The target is DNA polymerase III subunit delta from Rhodobacterales, possibly a single domain of it.

Target sequence: MLDILTYIAGIDRPKLLVKAARIGADTYHRDRHLPRLLRSAGAPKSALSLLKLAEIEADLNTQRVAKDATYSVTRHVAVLSAIVGEARLMQAAARE

Starting antibody Fv, numbered sequentially along each chain: VH: EVQLVESGGGLVKPGGSLKLSCAASGFTFSDASMSWVRQSPEKRLEWVAEVFINGSITYYPDTLTGRFTISRDNAKNTLYLEMTSLRSEDTAMYYCASDENERHYWGQGTLVTVSA VL: DIVMTQSPSSLAVSVGEKVTMSCRSSQSLYSYLLDLNGLAWFQQKPGQSPKMLIYWASTRASGVPDRFTGSGSGTDFTLTISSVQAEDLAVYYCKQYYRGSTFGGGTKLEIK

Predicted complex (target, then binder):
């Protein structure tokens, strides 16, 4: 079965980048951070937000691998932190 | 009450085609990932196809790629599986399954028999 | 594809006994990003469709009794039933969902 968490779980990135993202997720605040990252007026449901974040993350990873001059490690960590944060919220909601 | 009701199974000759349907109710269909899983007469379970909430991501095992097509109609709360070039090893009970925020449901299945 | 191997293929126990069954994957199921293993356990009672018991290797699904415990990580996973009940007669399947989706061959539990 392929829900968005299963899709996200298969993302494979350098361990240092992921470690930074997991730490960043501890201070992730959905209402504060998500609209900026998605460039939207509101915060979509977690599943749709994760889909959009995953698209942005895939583009950032392409830039990283290509050593593109526009690549921002800070933005990549921020997007990965939001992905981890949204996944945690989605799992917490499922337990209720 | 969540319900997943499969239909469209039956007897078909090798090389034939079938289209399975799954009618969903009791949950927000557009928020759920949907899948087809089959169980052989030997009770072996095999994932056949998955489709994400907006239909834009589909996934199949390598052995079935090109023969089976999953699709969904969120307006009708219906999942489909189009099967072509059917073989005797495709004989199985075909289950519709859903996952919404890790709430996982299965239908009762529709039987597909592929025999000369 | 990731191959899932379950053992034993069948076992029989008396009510109240502890049961342990194994599931092994050909590749690690660990997601470093989520710090989770993409492994689920399903129960299929005679004449019924499968029902999810455990997901993410150790999280019980809603309504699943405490006697069911999932454990393990990476490539080796275990389902434990601490005190088997008559209604636990079923085939138990593991399934990986880290890369695609693959079921094990099942472990048949019989009650003596």
């Amino acid at each position: 079965m392929l829900d968005i968490l299963t899709y996200i779980a298969g993302i494979d990135r350098p361990k240092l980048l992921v470690k930074a993202a997991r730490i960043g997720a501890d201070t992730y605040h959905r209402d504060r951070h998500l609209p900026r990252l998605l460039r939207s007026a509101g915060a979509p449901k977690s599943a749709l937000s994760l889909l959009k974040l995953a698209e942005i993350e895939a583009d950032l990873n392409t830039q990283r691998v290509a050593k593109d001059a526009t690549y921002s490690v800070t933005r990549h960590v921020a997007v990965l932190s939001a992905i981890v944060g949204e996944a945690r919220l989605m799992q917490a909601a499922a337990r209720e | 009450e969540v319900q997943l009701v499969e239909s469209g199974g039956g007897l078909v000759k090798p090389g034939g085609s079938l289209k399975l349907s799954c009618a969903a109710s009791g949950f927000t269909f557009s928020d759920a990932s949907m899948s087809w899983v089959r169980q052989s007469p030997e009770k072996r379970l095999e994932w056949v196809a998955e489709v994400f909430i907006n239909g834009s991501i589909t996934y199949y095992p390598d052995t079935l790629t090109g023969r089976f097509t999953i699709s969904r109609d969120n307006a009708k709360n219906t999942l489909y599986l189009e099967m072509t070039s059917l073989r005797s090893e495709d004989t199985a009970m075909y289950y519709c399954a859903s996952d919404e925020n890790e709430r996982h449901y299965w239908g009762q299945g529709t039987l597909v028999t592929v025999s000369a | 594809d990731i191959v899932m191997t379950q053992s034993p293929s069948s076992l029989a126990v008396s009510v109240g006994e502890k049961v342990t069954m194994s599931c092994r994957s050909s590749q690690s199921l660990y997601s470093y990003l989520l710090d989770l293993n993409g492994l689920a356990w399903f129960q299929q009672k005679p004449g019924q469709s499968p029902k999810m018991l455990i997901y993410w290797a150790s999280t019980r699904a809603s309504g699943v009794p405490d006697r069911f415990t999932g454990s393990g990580s990476g490539t080796d996973f275990t389902l434990t039933i601490s005190s088997v009940q008559a209604e636990d007669l079923a085939v138990y399947y593991c399934k990986q969902y880290y890369r695609g989706s693959t079921f094990g061959g099942g472990t048949k539990l019989e009650i003596k």

All structures and binding effects here are computed, not measured.

## Round 1

Heavy Ser33 touches target Asp3, and light Trp56 lies against target Leu5 and Ala9. What verdict would you give heavy S33Y + light W56M?

Prediction: Unfavourable; binding goes down.

Tyr33 reaches target Ile4 and Leu51, while Met56 trades Ala9 for Met90 and Gln91. The binder shifts, and heavy Glu50 loses its hydrogen bond to the target Leu2 backbone. Tyrosine may be too bulky here.

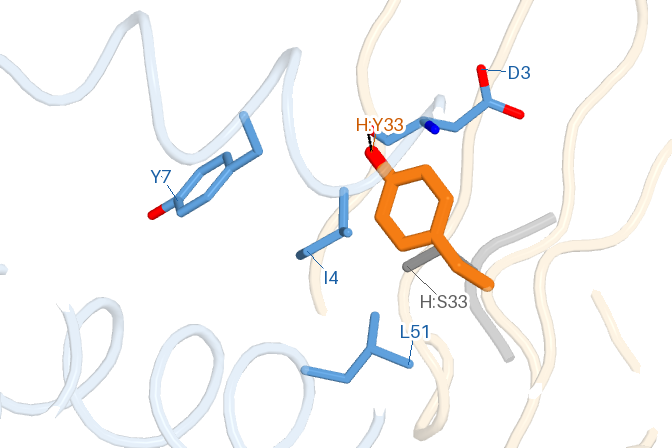
Heavy S33Y near target Asp3, Ile4 and Leu51, with the old binder overlaid on the new pose (old side chain gray, new orange, target blue). In every panel, a dashed line is a polar contact in that particular model; a bond that most other predictions lack is treated as absent in the text.

## Round 2

Heavy Phe52 contacts target Asp3 and Ile4, heavy Asn101 grazes Met90 and Ala94, and light Ser31 hydrogen-bonds to the Ala9 backbone. Would heavy F52L + heavy N101Q + light S31D help or hurt?

Prediction: Hurt.

Leu52 meets target Asp3 and Tyr7, Gln101 has no lasting contact, and Asp31 loses the hydrogen bond. Unlike serine, charged aspartate cannot donate to a backbone carbonyl, which may contribute.

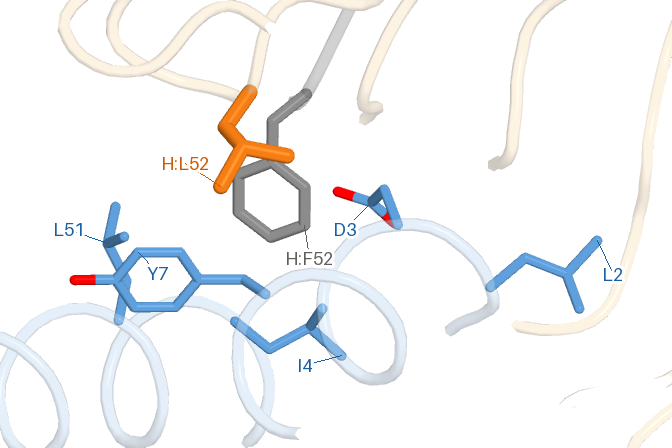
Heavy F52L near target Asp3, Ile4 and Tyr7.

## Round 3

Heavy Glu50 touches target Met1 and Leu2, hydrogen-bonding to the latter's backbone; light Trp56 covers Leu5 and Ala9. How does heavy E50V + light W56Y compare with the running best?

Prediction: It probably underperforms.

The binder moves, leaving Val50 with only target Asp3 and Tyr56 with only Leu5. Valine's side chain cannot hydrogen-bond and tyrosine offers less surface; either could matter.

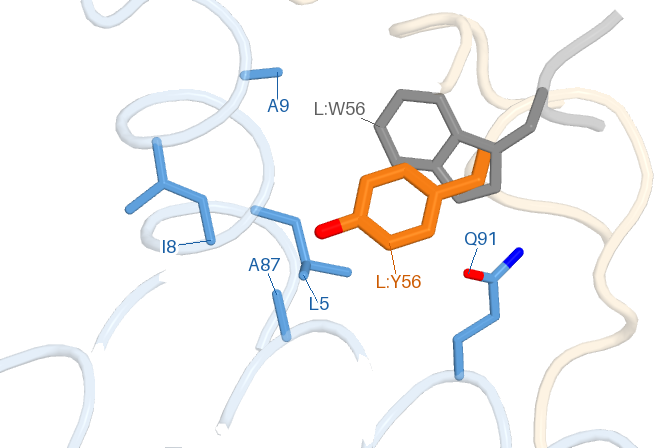
Light W56Y near target Leu5 and Ala9.

## Round 4

Heavy Phe52 sits against target Asp3 and Ile4. Light Tyr32 touches target Lys15 and Val18, and its backbone hydrogen-bonds to Arg22. Is heavy F52L + light Y32G worth it?

Prediction: Not for binding; little change is expected.

Leu52 only skims the target, and Gly32 retains just the backbone bond. Neither ring seems essential.

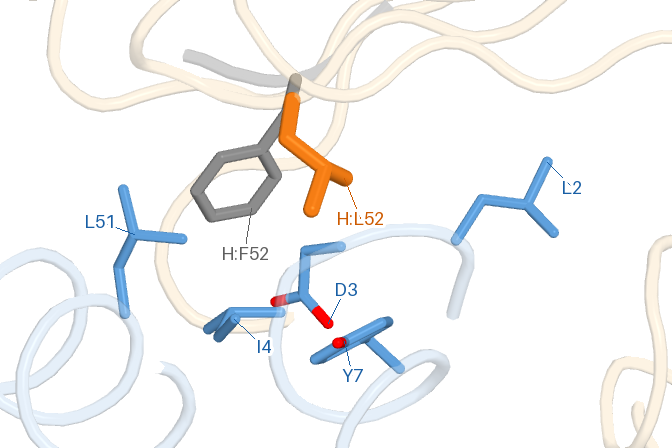
Heavy F52L near target Leu2, Asp3, Ile4 and Tyr7.

## Round 5

Light Leu34 rests on target Ile8 and Ala9, and light Ser101 brushes Met1. What is your verdict on light L34P + light S101Y?

Prediction: Strongly unfavourable; binding drops sharply.

No reliable complex emerges, so contacts cannot explain the result. Proline might distort CDR-L1, or tyrosine might crowd the target's N-terminus.

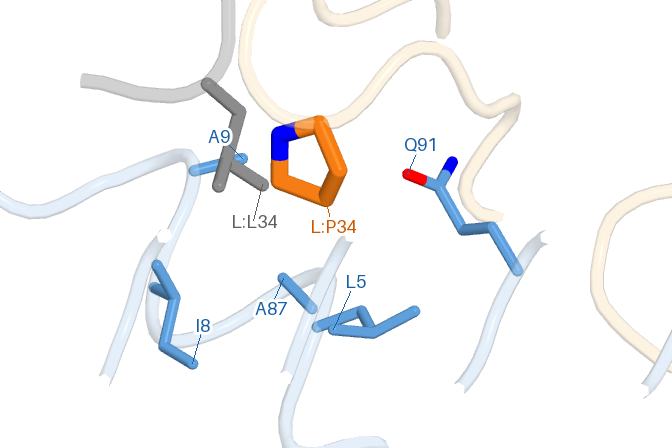
Light L34P near target Ile8 and Ala9.

## Round 6

Light Asp35 forms a salt bridge with target Arg22, and light Tyr98 touches Ala9 and Gly10. Would light D35E + light Y98W help or hurt?

Prediction: Hurt.

Glu35 pairs with both target Arg22 and Arg88, and Trp98 lies over Leu5, Thr6 and Ala9. However, heavy Glu50 lets go of target Leu2. The local gains may not pay for that rearrangement.

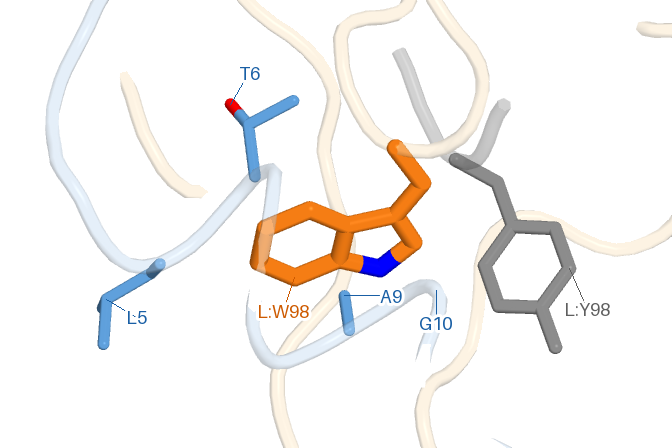
Light Y98W near target Leu5, Thr6, Ala9 and Gly10.

## Round 7

Light Leu34 contacts target Ile8 and Ala9, and light Tyr98 contacts Ala9 and Gly10. Evaluate light L34F + light Y98W against the running best.

Prediction: It probably matches it.

Trp98 keeps the same partners, and Phe34 adds target Ile83, Val84 and Ala87. This greasy patch suits a ring, but a shift that breaks heavy Glu50's hydrogen bond may cancel the benefit.

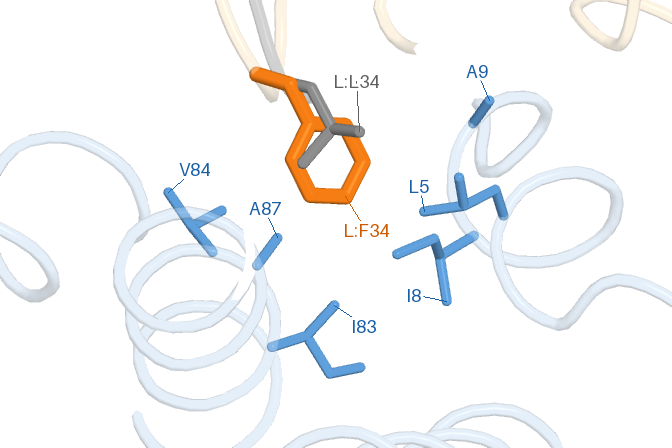
Light L34F near target Ile8, Ile83, Val84 and Ala87.

## Round 8

Heavy Ser33 touches target Asp3, and heavy Ser35 grazes Met1. Is heavy S33R + heavy S35G worth making?

Prediction: No; binding is expected to fall steeply.

Arg33 meets target Met1 and Leu51 instead of pairing with Asp3, Gly35 makes no stable contact, and the binder is displaced. Arginine may be too large, and glycine may loosen the supporting strand.

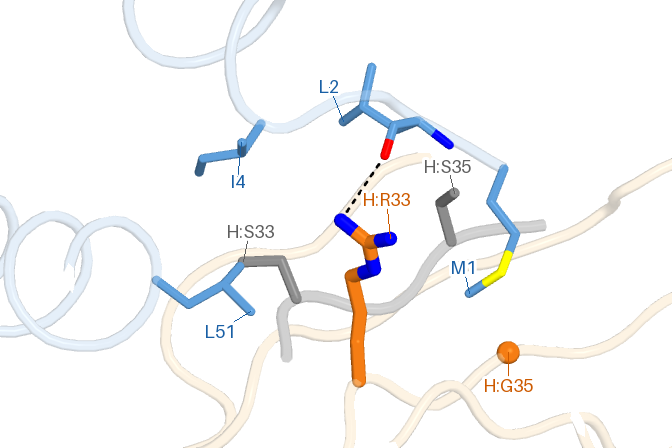
Heavy S33R + heavy S35G near target Met1, Ile4 and Leu51, with the old binder overlaid on the new pose.

## Round 9

Heavy Ser33 contacts target Asp3. Heavy Glu102 touches target Leu5 and Ala94, close to the negative charge of Asp3. What verdict would you give heavy S33Y + heavy E102D?

Prediction: Unfavourable; binding declines.

Tyr33 adds target Ile4, but the shorter Asp102 hardly reaches Ala94. Heavy Glu50 again loses target Leu2, which points to crowding by Tyr33.

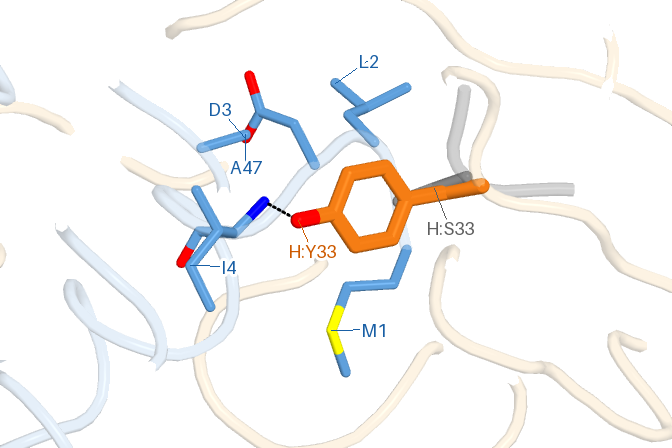
Heavy S33Y near target Leu2, Asp3 and Ile4.

## Round 10

Heavy Asp31 forms a salt bridge with target Lys45, and heavy Glu50 holds Met1 and Leu2. Would heavy D31Q + heavy E50W help or hurt?

Prediction: Neither, really.

Gln31 hydrogen-bonds to target Lys45, Trp50 lies against Asp3, and light Tyr97 picks up Leu2. Glu50's hydrogen bond is evidently not indispensable, perhaps because other contacts compensate.

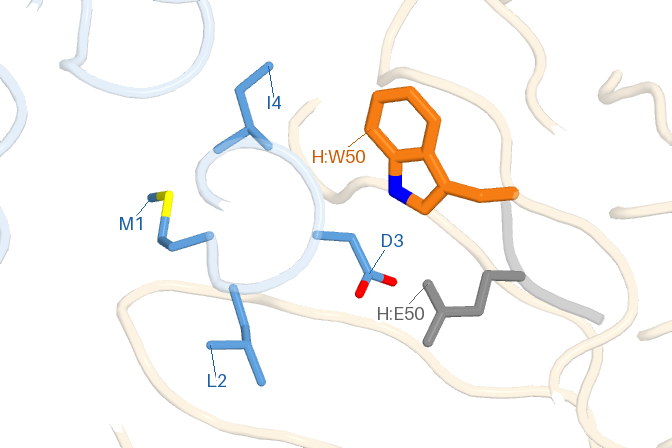
Heavy E50W near target Met1, Leu2 and Asp3.

## Round 11

Heavy Phe52 touches target Asp3 and Ile4, and light Leu34 touches Ile8 and Ala9. How does heavy F52I + light L34Y compare with the running best?

Prediction: It probably falls short.

Ile52 keeps only target Asp3, while Tyr34 adds Leu5 and Ala87. Since phenylalanine was tolerated at light 34, the hydroxyl may suit this nonpolar patch poorly, though Ile52 could equally be responsible.

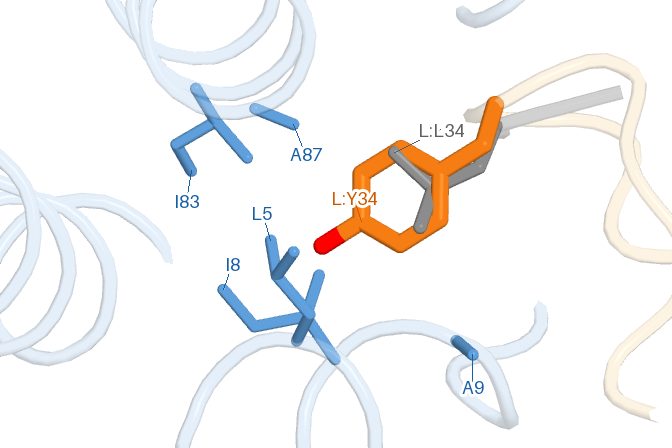
Light L34Y near target Leu5, Ile8, Ala9 and Ala87.

## Round 12

Light Leu33 nestles among target Ile11, Val18 and Val84, and light Arg99 hydrogen-bonds to the Gly10 backbone. Is light L33F + light R99Q worth it?

Prediction: Probably not; binding is expected to fall.

Phe33 extends to target Leu80 and Ile83, but Gln99 loses contact. Giving up arginine's long-reaching hydrogen bond may outweigh the added packing.

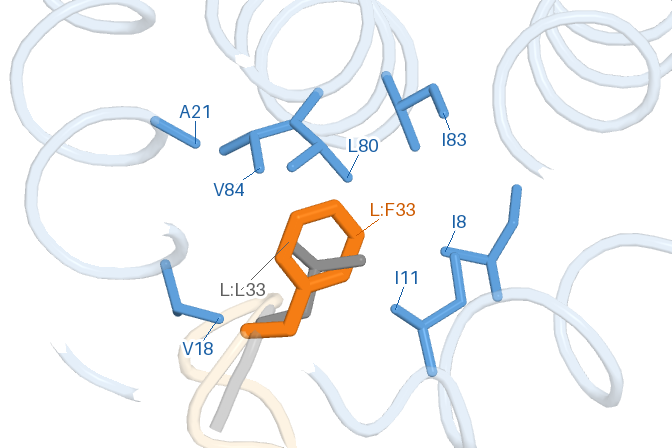
Light L33F near target Ile11, Val18, Leu80, Ile83 and Val84.

## Round 13

Light Asp35 pairs with target Arg22, while light Gly38 has no lasting target contact. What is your verdict on light D35E + light G38Q?

Prediction: Favourable; binding goes up.

Glu35 keeps the salt bridge and lies along target Arg22, Gln38 reaches Ala9, and heavy Asn101 gains a hydrogen bond to the target Met90 backbone. D35E was also in the losing round 6 design, so Gln38 filling a gap, or the combination, may be what counts. Both substitutions enter the running best.

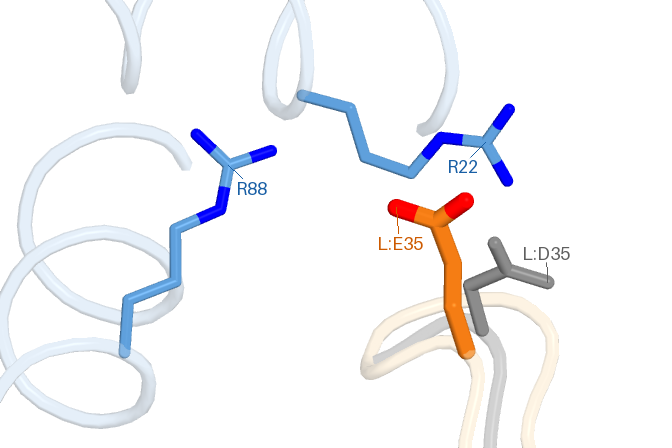
Light D35E near target Arg22 and Arg88.

## Round 14

Heavy Glu102 now touches target Ala94 and remains near Asp3; light Thr59 skims target Arg95. Would heavy E102M + light T59N help or hurt?

Prediction: Help.

Met102 keeps target Ala94, and Asn59 settles against Arg95. Methionine removes a like-charge pairing while preserving reach, which aspartate lacked in round 9. That plausibly helps, though Asn59 may contribute too. Both are carried forward.

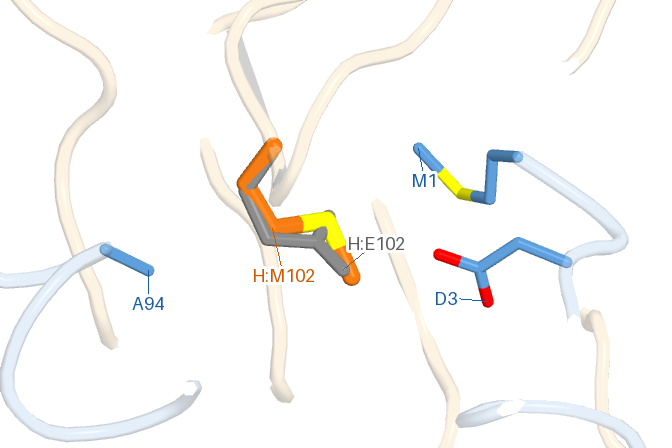
Heavy E102M near target Met1, Asp3 and Ala94.

## Round 15

Heavy Phe52 contacts target Leu2, Asp3 and Ile4; heavy Ile53 contacts Ala47 and Leu51; heavy Asn54 grazes Leu51. Evaluate heavy F52L + heavy I53F + heavy N54D against the running best.

Prediction: It probably outperforms it.

Leu52 meets target Asp3 and Leu51, Phe53 rests on Ala47, and Asp54 stays peripheral. Heavy Ser33 gains a hydrogen bond to the target Leu2 backbone, and heavy Ile57 gains Leu2 and Tyr7. Earlier designs with F52L did not improve, so the loop probably fits better as a whole. All three are kept.

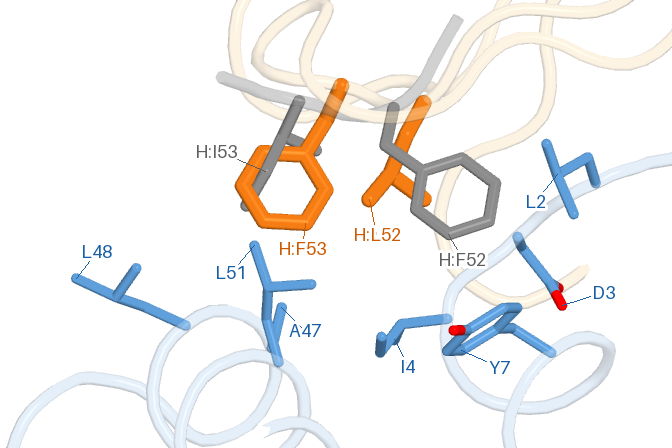
Heavy F52L + heavy I53F near target Asp3, Ala47 and Leu51.

## Round 16

Heavy Ser33 hydrogen-bonds to target Leu2 and touches Asp3; heavy Ile57 contacts Leu2 and Tyr7. Light Tyr32 spans target Lys15, Val18, Lys19 and Arg22. Is heavy S33G + heavy I57H + light Y32E worth it?

Prediction: Not for binding; it is expected to stay about level.

Gly33 only brushes target Leu2, His57 hydrogen-bonds to Tyr7, and Glu32 forms a salt bridge with Arg22. The new polar contacts may offset those lost. The running best stands.

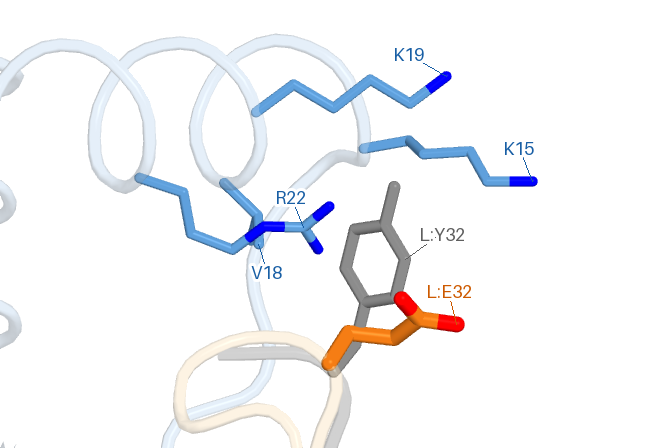
Light Y32E near target Lys15, Val18, Lys19 and Arg22.

## What the predictions favor

The best design comes from round 15 and combines heavy F52L + I53F + N54D + E102M with light D35E + G38Q + T59N. Its interface is confidently modelled, and its predicted binding is far better than the start's.

Final sequence: VH: EVQLVESGGGLVKPGGSLKLSCAASGFTFSDASMSWVRQSPEKRLEWVAEVLFDGSITYYPDTLTGRFTISRDNAKNTLYLEMTSLRSEDTAMYYCASDENMRHYWGQGTLVTVSA VL: DIVMTQSPSSLAVSVGEKVTMSCRSSQSLYSYLLELNQLAWFQQKPGQSPKMLIYWASNRASGVPDRFTGSGSGTDFTLTISSVQAEDLAVYYCKQYYRGSTFGGGTKLEIK

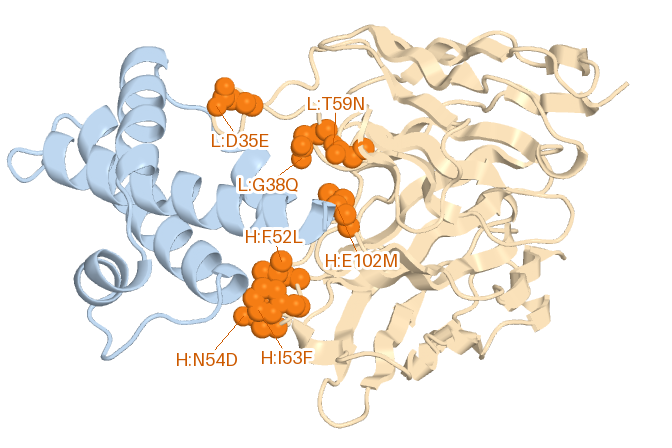
The final complex, with the target pale blue, the binder pale orange and the changed side chains as orange spheres.

The predictions favor enclosing target Met1 to Asp3 with a small residue at heavy 33, a hydrogen-bond acceptor at heavy 50 (though tryptophan is tolerated), and nonpolar side chains at heavy 52, 53 and 102. They also favor leucines at light 33 and 34 against target Ile8, Ile11, Val18, Val84 and Ala87, and tryptophan at light 56 against Leu5.

Along the target Ala9 and Gly10 backbone, the preferred design keeps the donors light Ser31 and Arg99, with light Gln38 alongside. An acid at light 35 complements target Arg22, while light 32 accepts varied side chains.

Bulk at heavy 33, proline at light 34 paired with tyrosine at light 101, and loss of those backbone donors all accompany weaker predicted binding. Extra contacts alone are no guarantee, and because every round combines substitutions, each preference remains an inference.